Engineer: How does a binder hold a patch where oily side chains sit among charged ones? This mostly helical site on a peptidylprolyl isomerase mixes phenylalanine, valine and alanine with arginine, lysine and acidic residues.

The target, possibly one domain of the protein: MLLGVQTTSAQQLSQDQSRPEVIAKTEAAKLTEALDLSGDQSRTIFRALVAKQVGYQKNVDGKDASSAAVIAEKKKIDAQLKDAMKKTLTDDQYSKWLKMNN

The starting minibinder, 77 residues long: DENMSIEELVDKLAELVREGASYDEIDEYADRLFDKVGSEKAFYEAVKNSPGMQKLFDSPKASYIILDYSFGFNPNQ

Predicted starting complex, target first:
């Protein structure tokens, strides 16, 4: 249970590392700093990372990683993120992002 | 419809959260609210101070709305 005068805050929400929006916000903030993203880029990437994390938690995490269905679902989710990143980032930023993911 | 007030837009967002609406639909109305209030600080205050949204505090989609426009309260330019 959260303490006393509790309202929704970014700091309070960021303490729940299992929530997809919190995970995505953390990842987007790291990318914002690493790639010098604009506010519009950061928001677009945050939304794409939420979609990725929701898809992972629903269809990938905790399932048989060697299952053909799970492998295909992960590929689909990863491709969707990659397309969103390519569309949103400049060529230089995108190249840096790819190196970060190896 | 296109002339929704700030209060009407926030009430709509609360309705969308309660109904389990898609992230795409929530994004549409969040963007409309942001356009009307003009800053991330004003967006945060409008959402945070709404009684309808406060009842939804533990909902992931309510959290999403607040985080969506909170990248350090940076202006867009």
């Amino acid at each position: 249970m959260l303490l006393g005068v509790q309202t929704t805050s970014a700091q309070q929400l960021s303490q729940d590392q299992s929530r997809p929006e919190v995970i995505a916000k953390t990842e987007a903030a790291k990318l914002t700093e690493a790639l010098d993203l604009s506010g519009d880029q950061s928001r677009t990437i945050f939304r794409a990372l939420v979609a990725k994390q929701v898809g992972y938690q629903k269809n990938v995490d905790g399932k048989d990683a060697s299952s053909a269905a799970v492998i295909a679902e992960k590929k689909k989710i990863d491709a969707q993120l990659k397309d969103a990143m390519k569309k949103t980032l400049t060529d230089d930023q995108y190249s840096k992002w790819l190196k970060m993911n190896n | 419809d296109e002339n929704m007030s700030i209060e009407e837009l926030v009430d709509k967002l609360a309705e969308l959260v309660r109904e389990g609406a898609s992230y795409d639909e929530i994004d549409e109305y969040a963007d409309r609210l942001f356009d009307k209030v003009g800053s991330e600080k004003a967006f945060y205050e409008a959402v945070k101070n709404s009684p309808g949204m406060q009842k939804l505090f533990d909902s992931p989609k309510a959290s999403y709305i607040i985080l969506d426009y909170s990248f350090g309260f940076n202006p867009n330019q």

Analyst: All structures and binding effects here are computed predictions, not measurements. Initially, binder Y64, L67, D68 and F71 surround target F46. Binder D27, D31 and D68 form salt bridges with target R47, and binder E40 pairs with target R43. Each trial alters the incumbent, the best design so far, and is judged against it.

Engineer: Binder loop residue D68 lies against target F46 and pairs with R47. What does D68→P do?

Analyst: It is expected to help greatly, and this design becomes the incumbent. Proline gives up the salt bridge and rests on target R43 and F46. Binder F34 gains contact with target R43, binder F71 reaches target A29, and binder S63 moves its hydrogen bond from target E21 to R19. The ring probably stiffens the loop while offering a nonpolar surface.

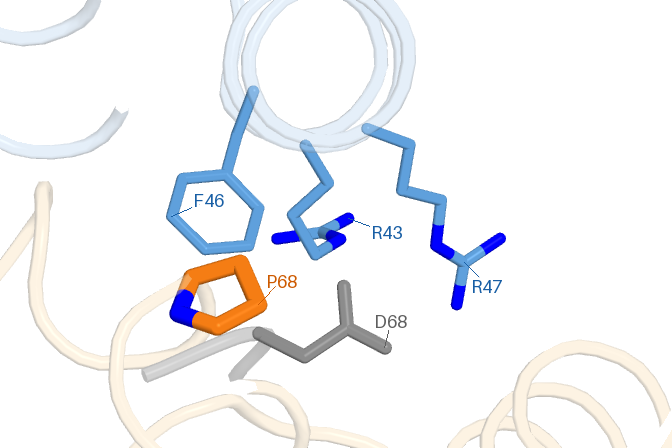
D68→P beside target R43, F46 and R47, with the old side chain gray, the new one orange and target residues blue. Each close-up shows one of several predicted models, with close polar atoms joined by dashes; the text follows the consensus of the predictions, so the two can differ.

Engineer: With that proline against target R43 and F46, what about P68→Y?

Analyst: The swap is predicted to be severely damaging, so proline stays. No reliable binding pose emerges. Tyrosine may be too bulky here, and it releases the backbone restraint.

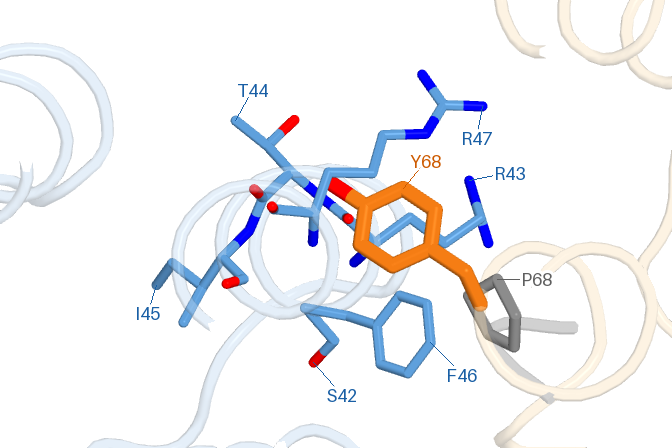
P68→Y laid onto the earlier pose, near target R43, F46 and R47.

Engineer: Take D27→L + P68→A + Y69→L. Binder D27 pairs with target R47, P68 meets target R43 and F46, and Y69 touches target R43 and hydrogen-bonds to R47.

Analyst: Together they are expected to hurt badly and are dropped. The binder's placement becomes uncertain. Leucines cannot make either polar link to R47, and the proline ring is gone too, so no single swap can be blamed.

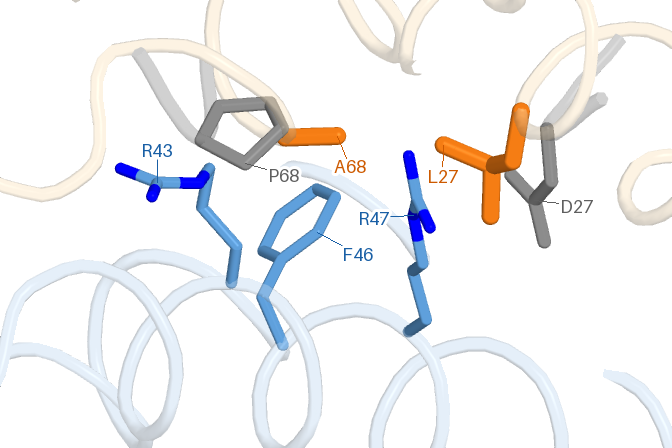
P68→A and D27→L overlaid on the earlier pose, with target R43, F46 and R47.

Engineer: And A30→G + S59→T + F71→M? Binder A30 and S59 only graze target R47 and R19 respectively, while F71 nestles among target K25, A28, A29, S42 and F46.

Analyst: This set is predicted to be very damaging, leaving the incumbent in place. There is no dependable pose to inspect. Flexible methionine may replace a flat ring poorly, or glycine may loosen binder helix 2.

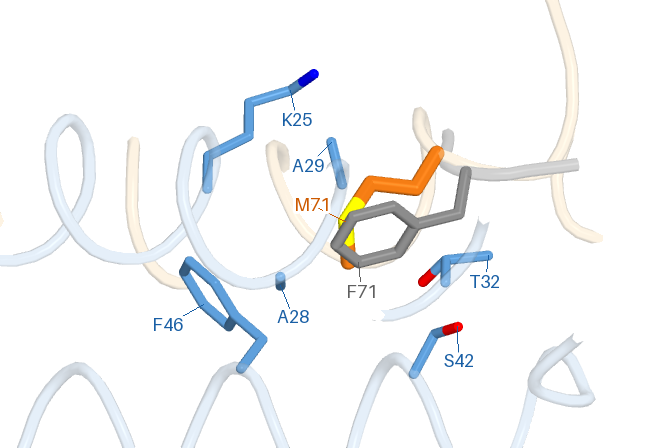
F71→M among target K25, A28, A29, T32, S42 and F46.

Engineer: Binder D31 pairs with target R47, F34 leans on target R43, and S63 hydrogen-bonds to target R19 while touching E21. How does D31→W + F34→W + S63→E fare?

Analyst: It is expected to hurt severely and is discarded. The new contacts are unclear. Two large rings might crowd the interface, one at the cost of a salt bridge, and glutamate might repel target E21.

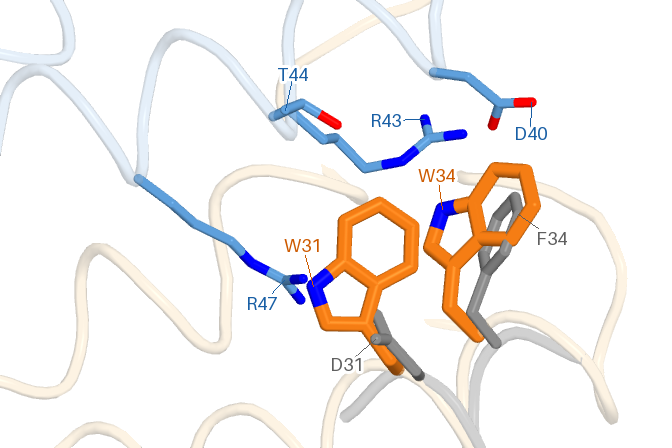
D31→W and F34→W laid onto the earlier pose, near target D40, R43, T44 and R47.

Engineer: Consider Y23→W + Y64→K. Binder Y23 covers target V50 and V54, and Y64, in helix 5, covers target F46, R47 and V50.

Analyst: Both tyrosines stay, because the pair is predicted to be highly damaging. The binder cannot be placed with confidence. Lysine would bring charge onto an oily patch, though the larger tryptophan could also contribute.

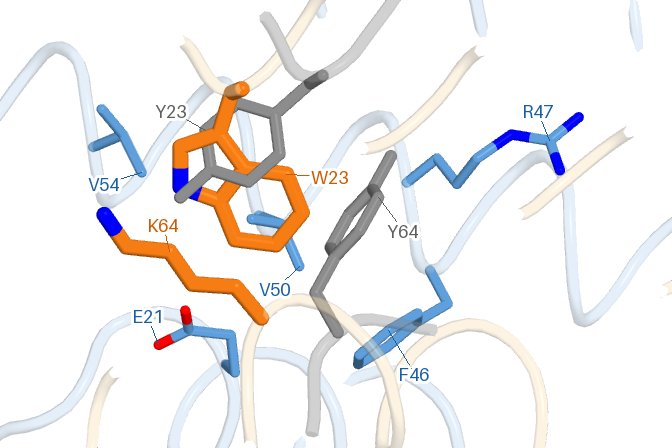
Y23→W and Y64→K with target E21, F46, R47, V50 and V54.

Engineer: What about Y64→V alone, at that same contact with target F46, R47 and V50?

Analyst: It is expected to hurt greatly and is not kept. Again the pose is uncertain. Valine is nonpolar but short and less suited to a helix, which suggests that this position needs more than oiliness, perhaps a ring's reach.

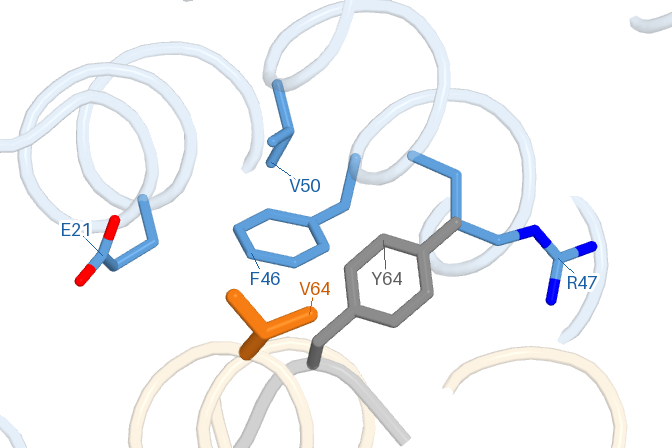
Y64→V near target E21, F46, R47 and V50.

Engineer: Binder F34, in helix 2, rests on target R43. What follows from F34→R?

Analyst: Arginine is predicted to be strongly damaging, so F34 remains. The swap sets a positive charge near target R43, and binder L67 and S70 lose their hydrogen bonds to target K25. Repulsion plausibly disturbs the wider interface.

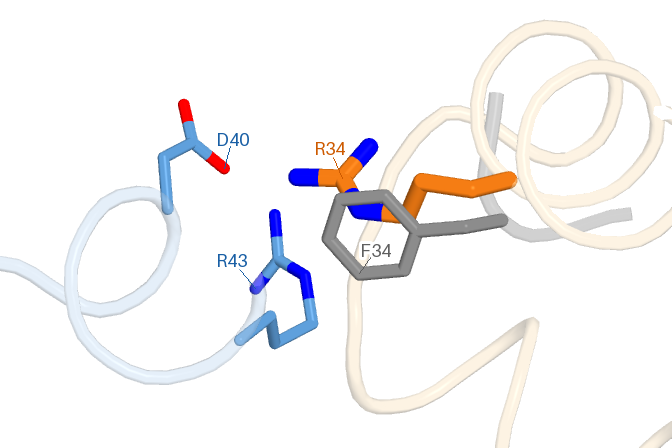
F34→R beside target D40 and R43.

Engineer: Then D27→Q + Y64→N + P68→W? These replace a salt bridge to target R47, a ring over target F46, R47 and V50, and the proline against target R43 and F46.

Analyst: The combination is expected to hurt heavily, and the incumbent stands. With no trustworthy pose, lost charge, lost aromatic surface and a bulkier loop all remain possible causes.

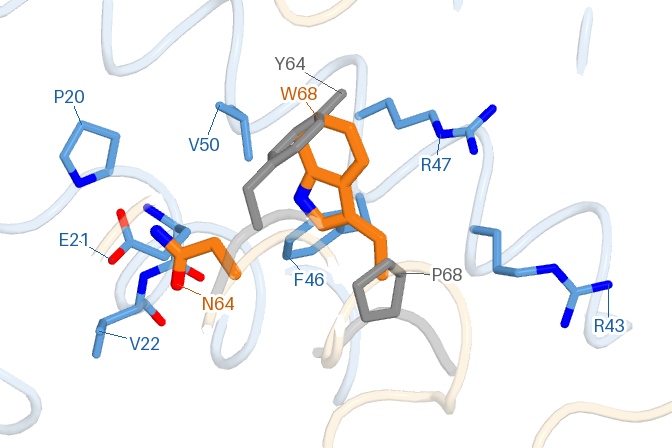
P68→W and Y64→N overlaid on the earlier pose, near target E21, R43, F46, R47 and V50.

Engineer: Returning to the binder ring on target R43, how about F34→Q?

Analyst: It is predicted to be damaging and is left behind. Glutamine only brushes R43, and the pose shifts. Binder Y69 gains a hydrogen bond to that arginine, and binder F73 meets target A28 and S42. However, hydrogen bonds vanish from binder D58 to target R19 and from binder L67 and S70 to target K25. Since a neutral replacement also costs something, the ring probably helps seat the binder.

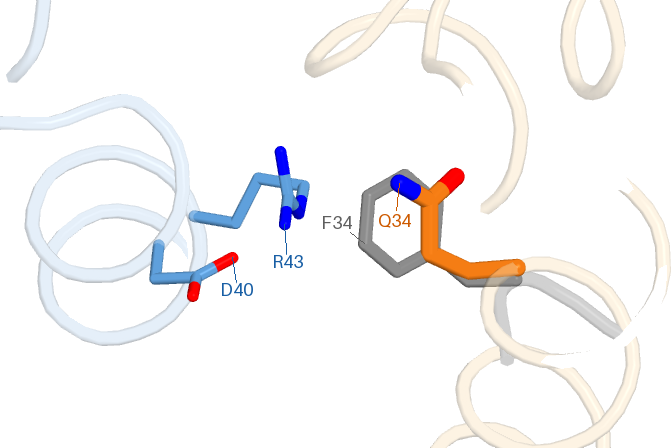
F34→Q beside target D40 and R43.

Engineer: Binder loop residue G72 has no consistent contact with the target. What does G72→H do?

Analyst: Histidine is expected to help, and it joins the incumbent. It lies against target T32 and S38 and hydrogen-bonds to the backbone of target L37. A ring with polar nitrogens seems suited to extending the interface onto this target loop.

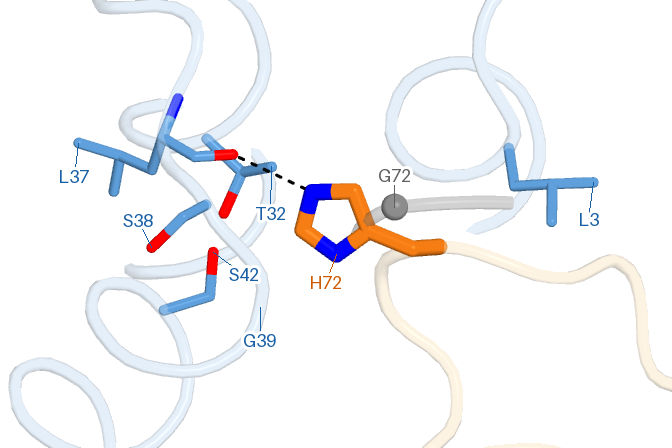
G72→H near target T32, L37, S38 and G39.

Engineer: Binder A62, in helix 5, also lacks a lasting target contact. What about A62→G?

Analyst: On this incumbent it is predicted to be very damaging, and it is not adopted. No convincing pose emerges. Glycine can loosen a helix, but the contacts do not explain the result.

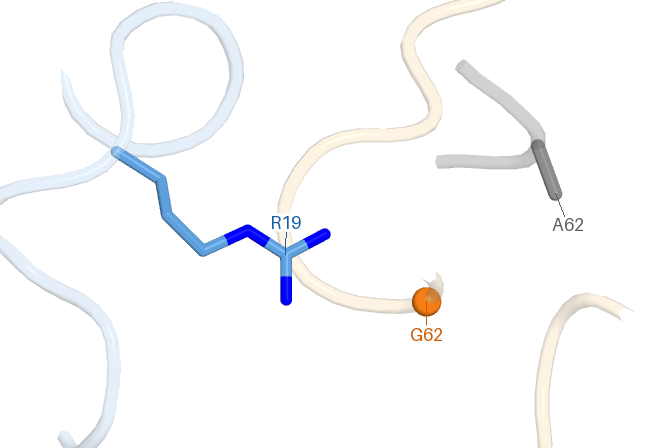
A62→G laid onto the earlier pose, near target R19.

Engineer: Binder L67 touches target E21, K25 and F46, and its backbone hydrogen-bonds to K25. How does L67→T do?

Analyst: It is expected to hurt sharply, so leucine is retained. The binding geometry becomes doubtful. Threonine is shorter and more polar, and probably cannot cover both F46 and the carbon stretch of K25.

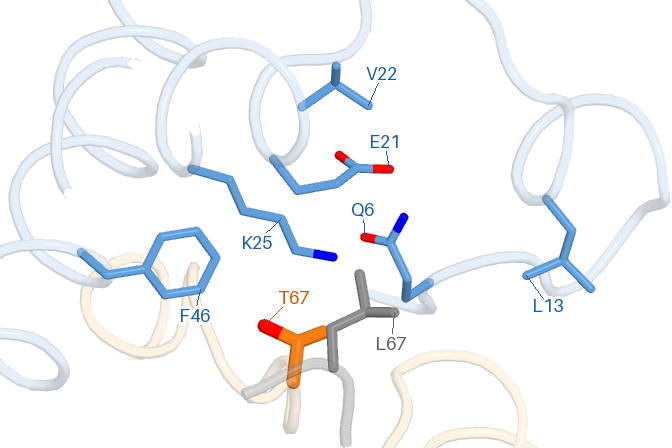
L67→T among target E21, V22, K25 and F46.

Engineer: Take D27→A + P68→A + F73→Y. Binder D27 pairs with target R47, P68 meets target R43 and F46, and F73 has no regular target partner.

Analyst: These swaps are predicted to be severely damaging, and none carries forward. The pose is unreliable. Losing the acid or the proline is a plausible cause, but the added hydroxyl cannot be ruled out.

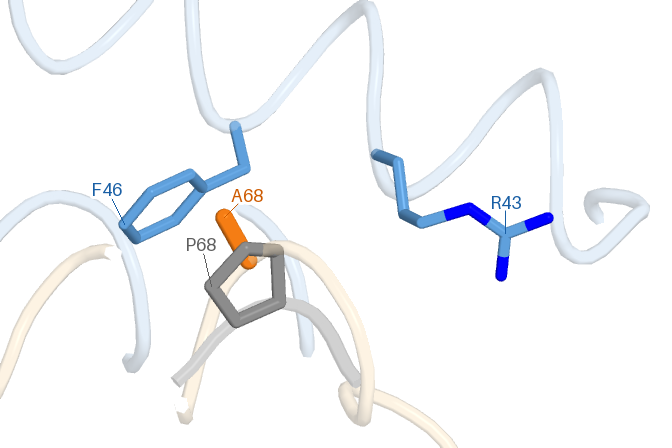
P68→A overlaid on the earlier pose, beside target R43 and F46.

Engineer: Binder S63 hydrogen-bonds to target R19 and touches E21. What comes of S63→A?

Analyst: The swap is expected to hurt, and serine stays. Alanine still touches target E21 but has no hydroxyl to offer R19, which likely accounts for the cost.

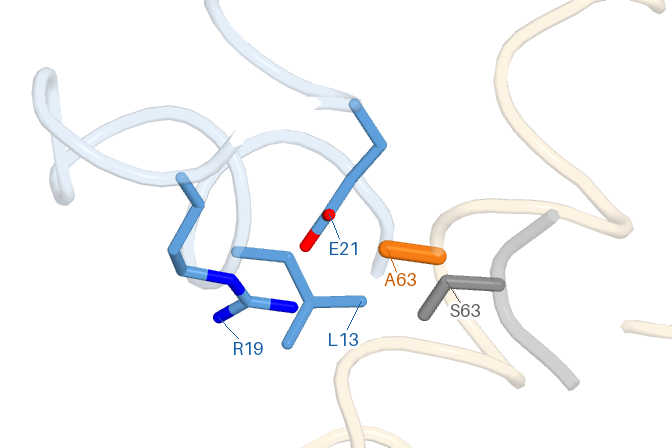
S63→A with target L13, R19 and E21.

Engineer: What about D1→S + K55→S + F57→M? One sits at the binder's N-terminus and two in helix 4, none in steady contact with the target.

Analyst: The trio is predicted to be advantageous and enters the incumbent. The new residues make no lasting target contacts either, so the interface offers no explanation. An effect on the binder's own fold is possible, and no individual swap can take the credit.

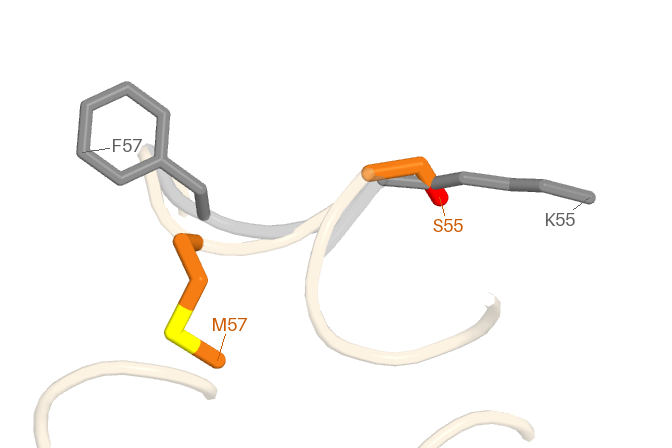
F57→M and K55→S, with no target residue close enough to draw.

Engineer: And V17→A + A62→G, in binder helices 1 and 5? Neither old residue consistently touches the target.

Analyst: Together they are expected to help, and both are kept. Neither new residue engages the target, but binder Y64 gains contact with target E21. A62→G alone is predicted to be very damaging on the earlier incumbent, so its effect seems to depend on context. That could mean V17→A, the three swaps just adopted, or both.

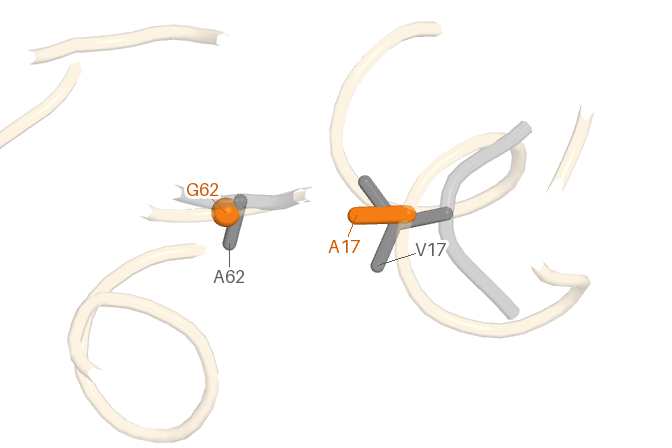
V17→A and A62→G, with no target residue near enough to show.

Engineer: Binder D27 lies against target R47 in a salt bridge. What does D27→K do?

Analyst: Reversing the charge is predicted to be highly damaging, so aspartate remains. Lysine still touches R47, but the salt bridge is gone. Binder Y64 trades contact with target E21 for R47, binder Y23 loses target V54, and binder L67 loses its hydrogen bond to target K25. Repulsion probably unsettles the neighboring contacts.

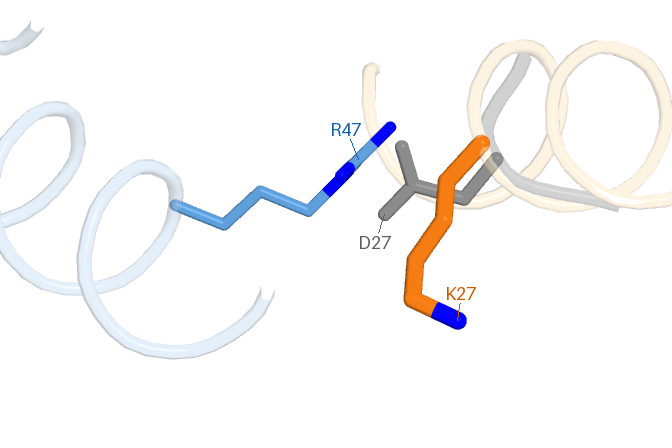
D27→K beside target R47, with the old binder laid onto the new pose.

Engineer: Which design comes out best overall?

Analyst: The one carrying D1→S + V17→A + K55→S + F57→M + A62→G + D68→P + G72→H. Relative to the start, this set is expected to help greatly, and its interface is predicted with confidence.

Its sequence: SENMSIEELVDKLAELAREGASYDEIDEYADRLFDKVGSEKAFYEAVKNSPGMQSLMDSPKGSYIILPYSFHFNPNQ

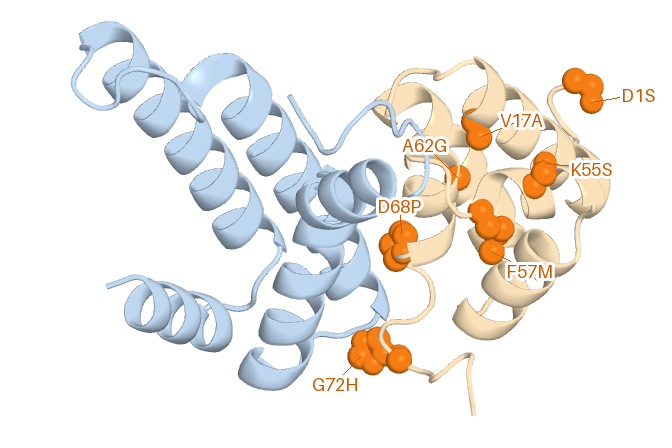
The final complex, with the target pale blue, the binder pale orange and side chains that differ from the start as orange spheres.

Engineer: So what does this target want from a binder?

Analyst: The predictions favor a nonpolar cluster around target F46, built from an aromatic ring at binder position 64, leucine at 67, proline at 68 and phenylalanine at 71. Alongside it, binder F34 rests on target R43 and binder Y23 covers target V50 and V54. The case for F71 and Y23 is less direct, since they change only in combination with other swaps.

Around that cluster, they favor complementary polar groups: acids at binder 27 and 31 for target R47, with clearer support for 27, and a hydroxyl at 63 for target R19. Binder E40 pairs with target R43 but is untested. Histidine at binder 72 extends the edge, hydrogen-bonding in the final model to the backbone of target L37 and G39.

They disfavor positive charges facing target R43 or R47, shorter side chains at binder 64 and 67, a polar replacement for F34, and a bulky aromatic in place of P68. Positions without target contacts need care too, since a swap such as A62→G has to be judged within the sequence that carries it.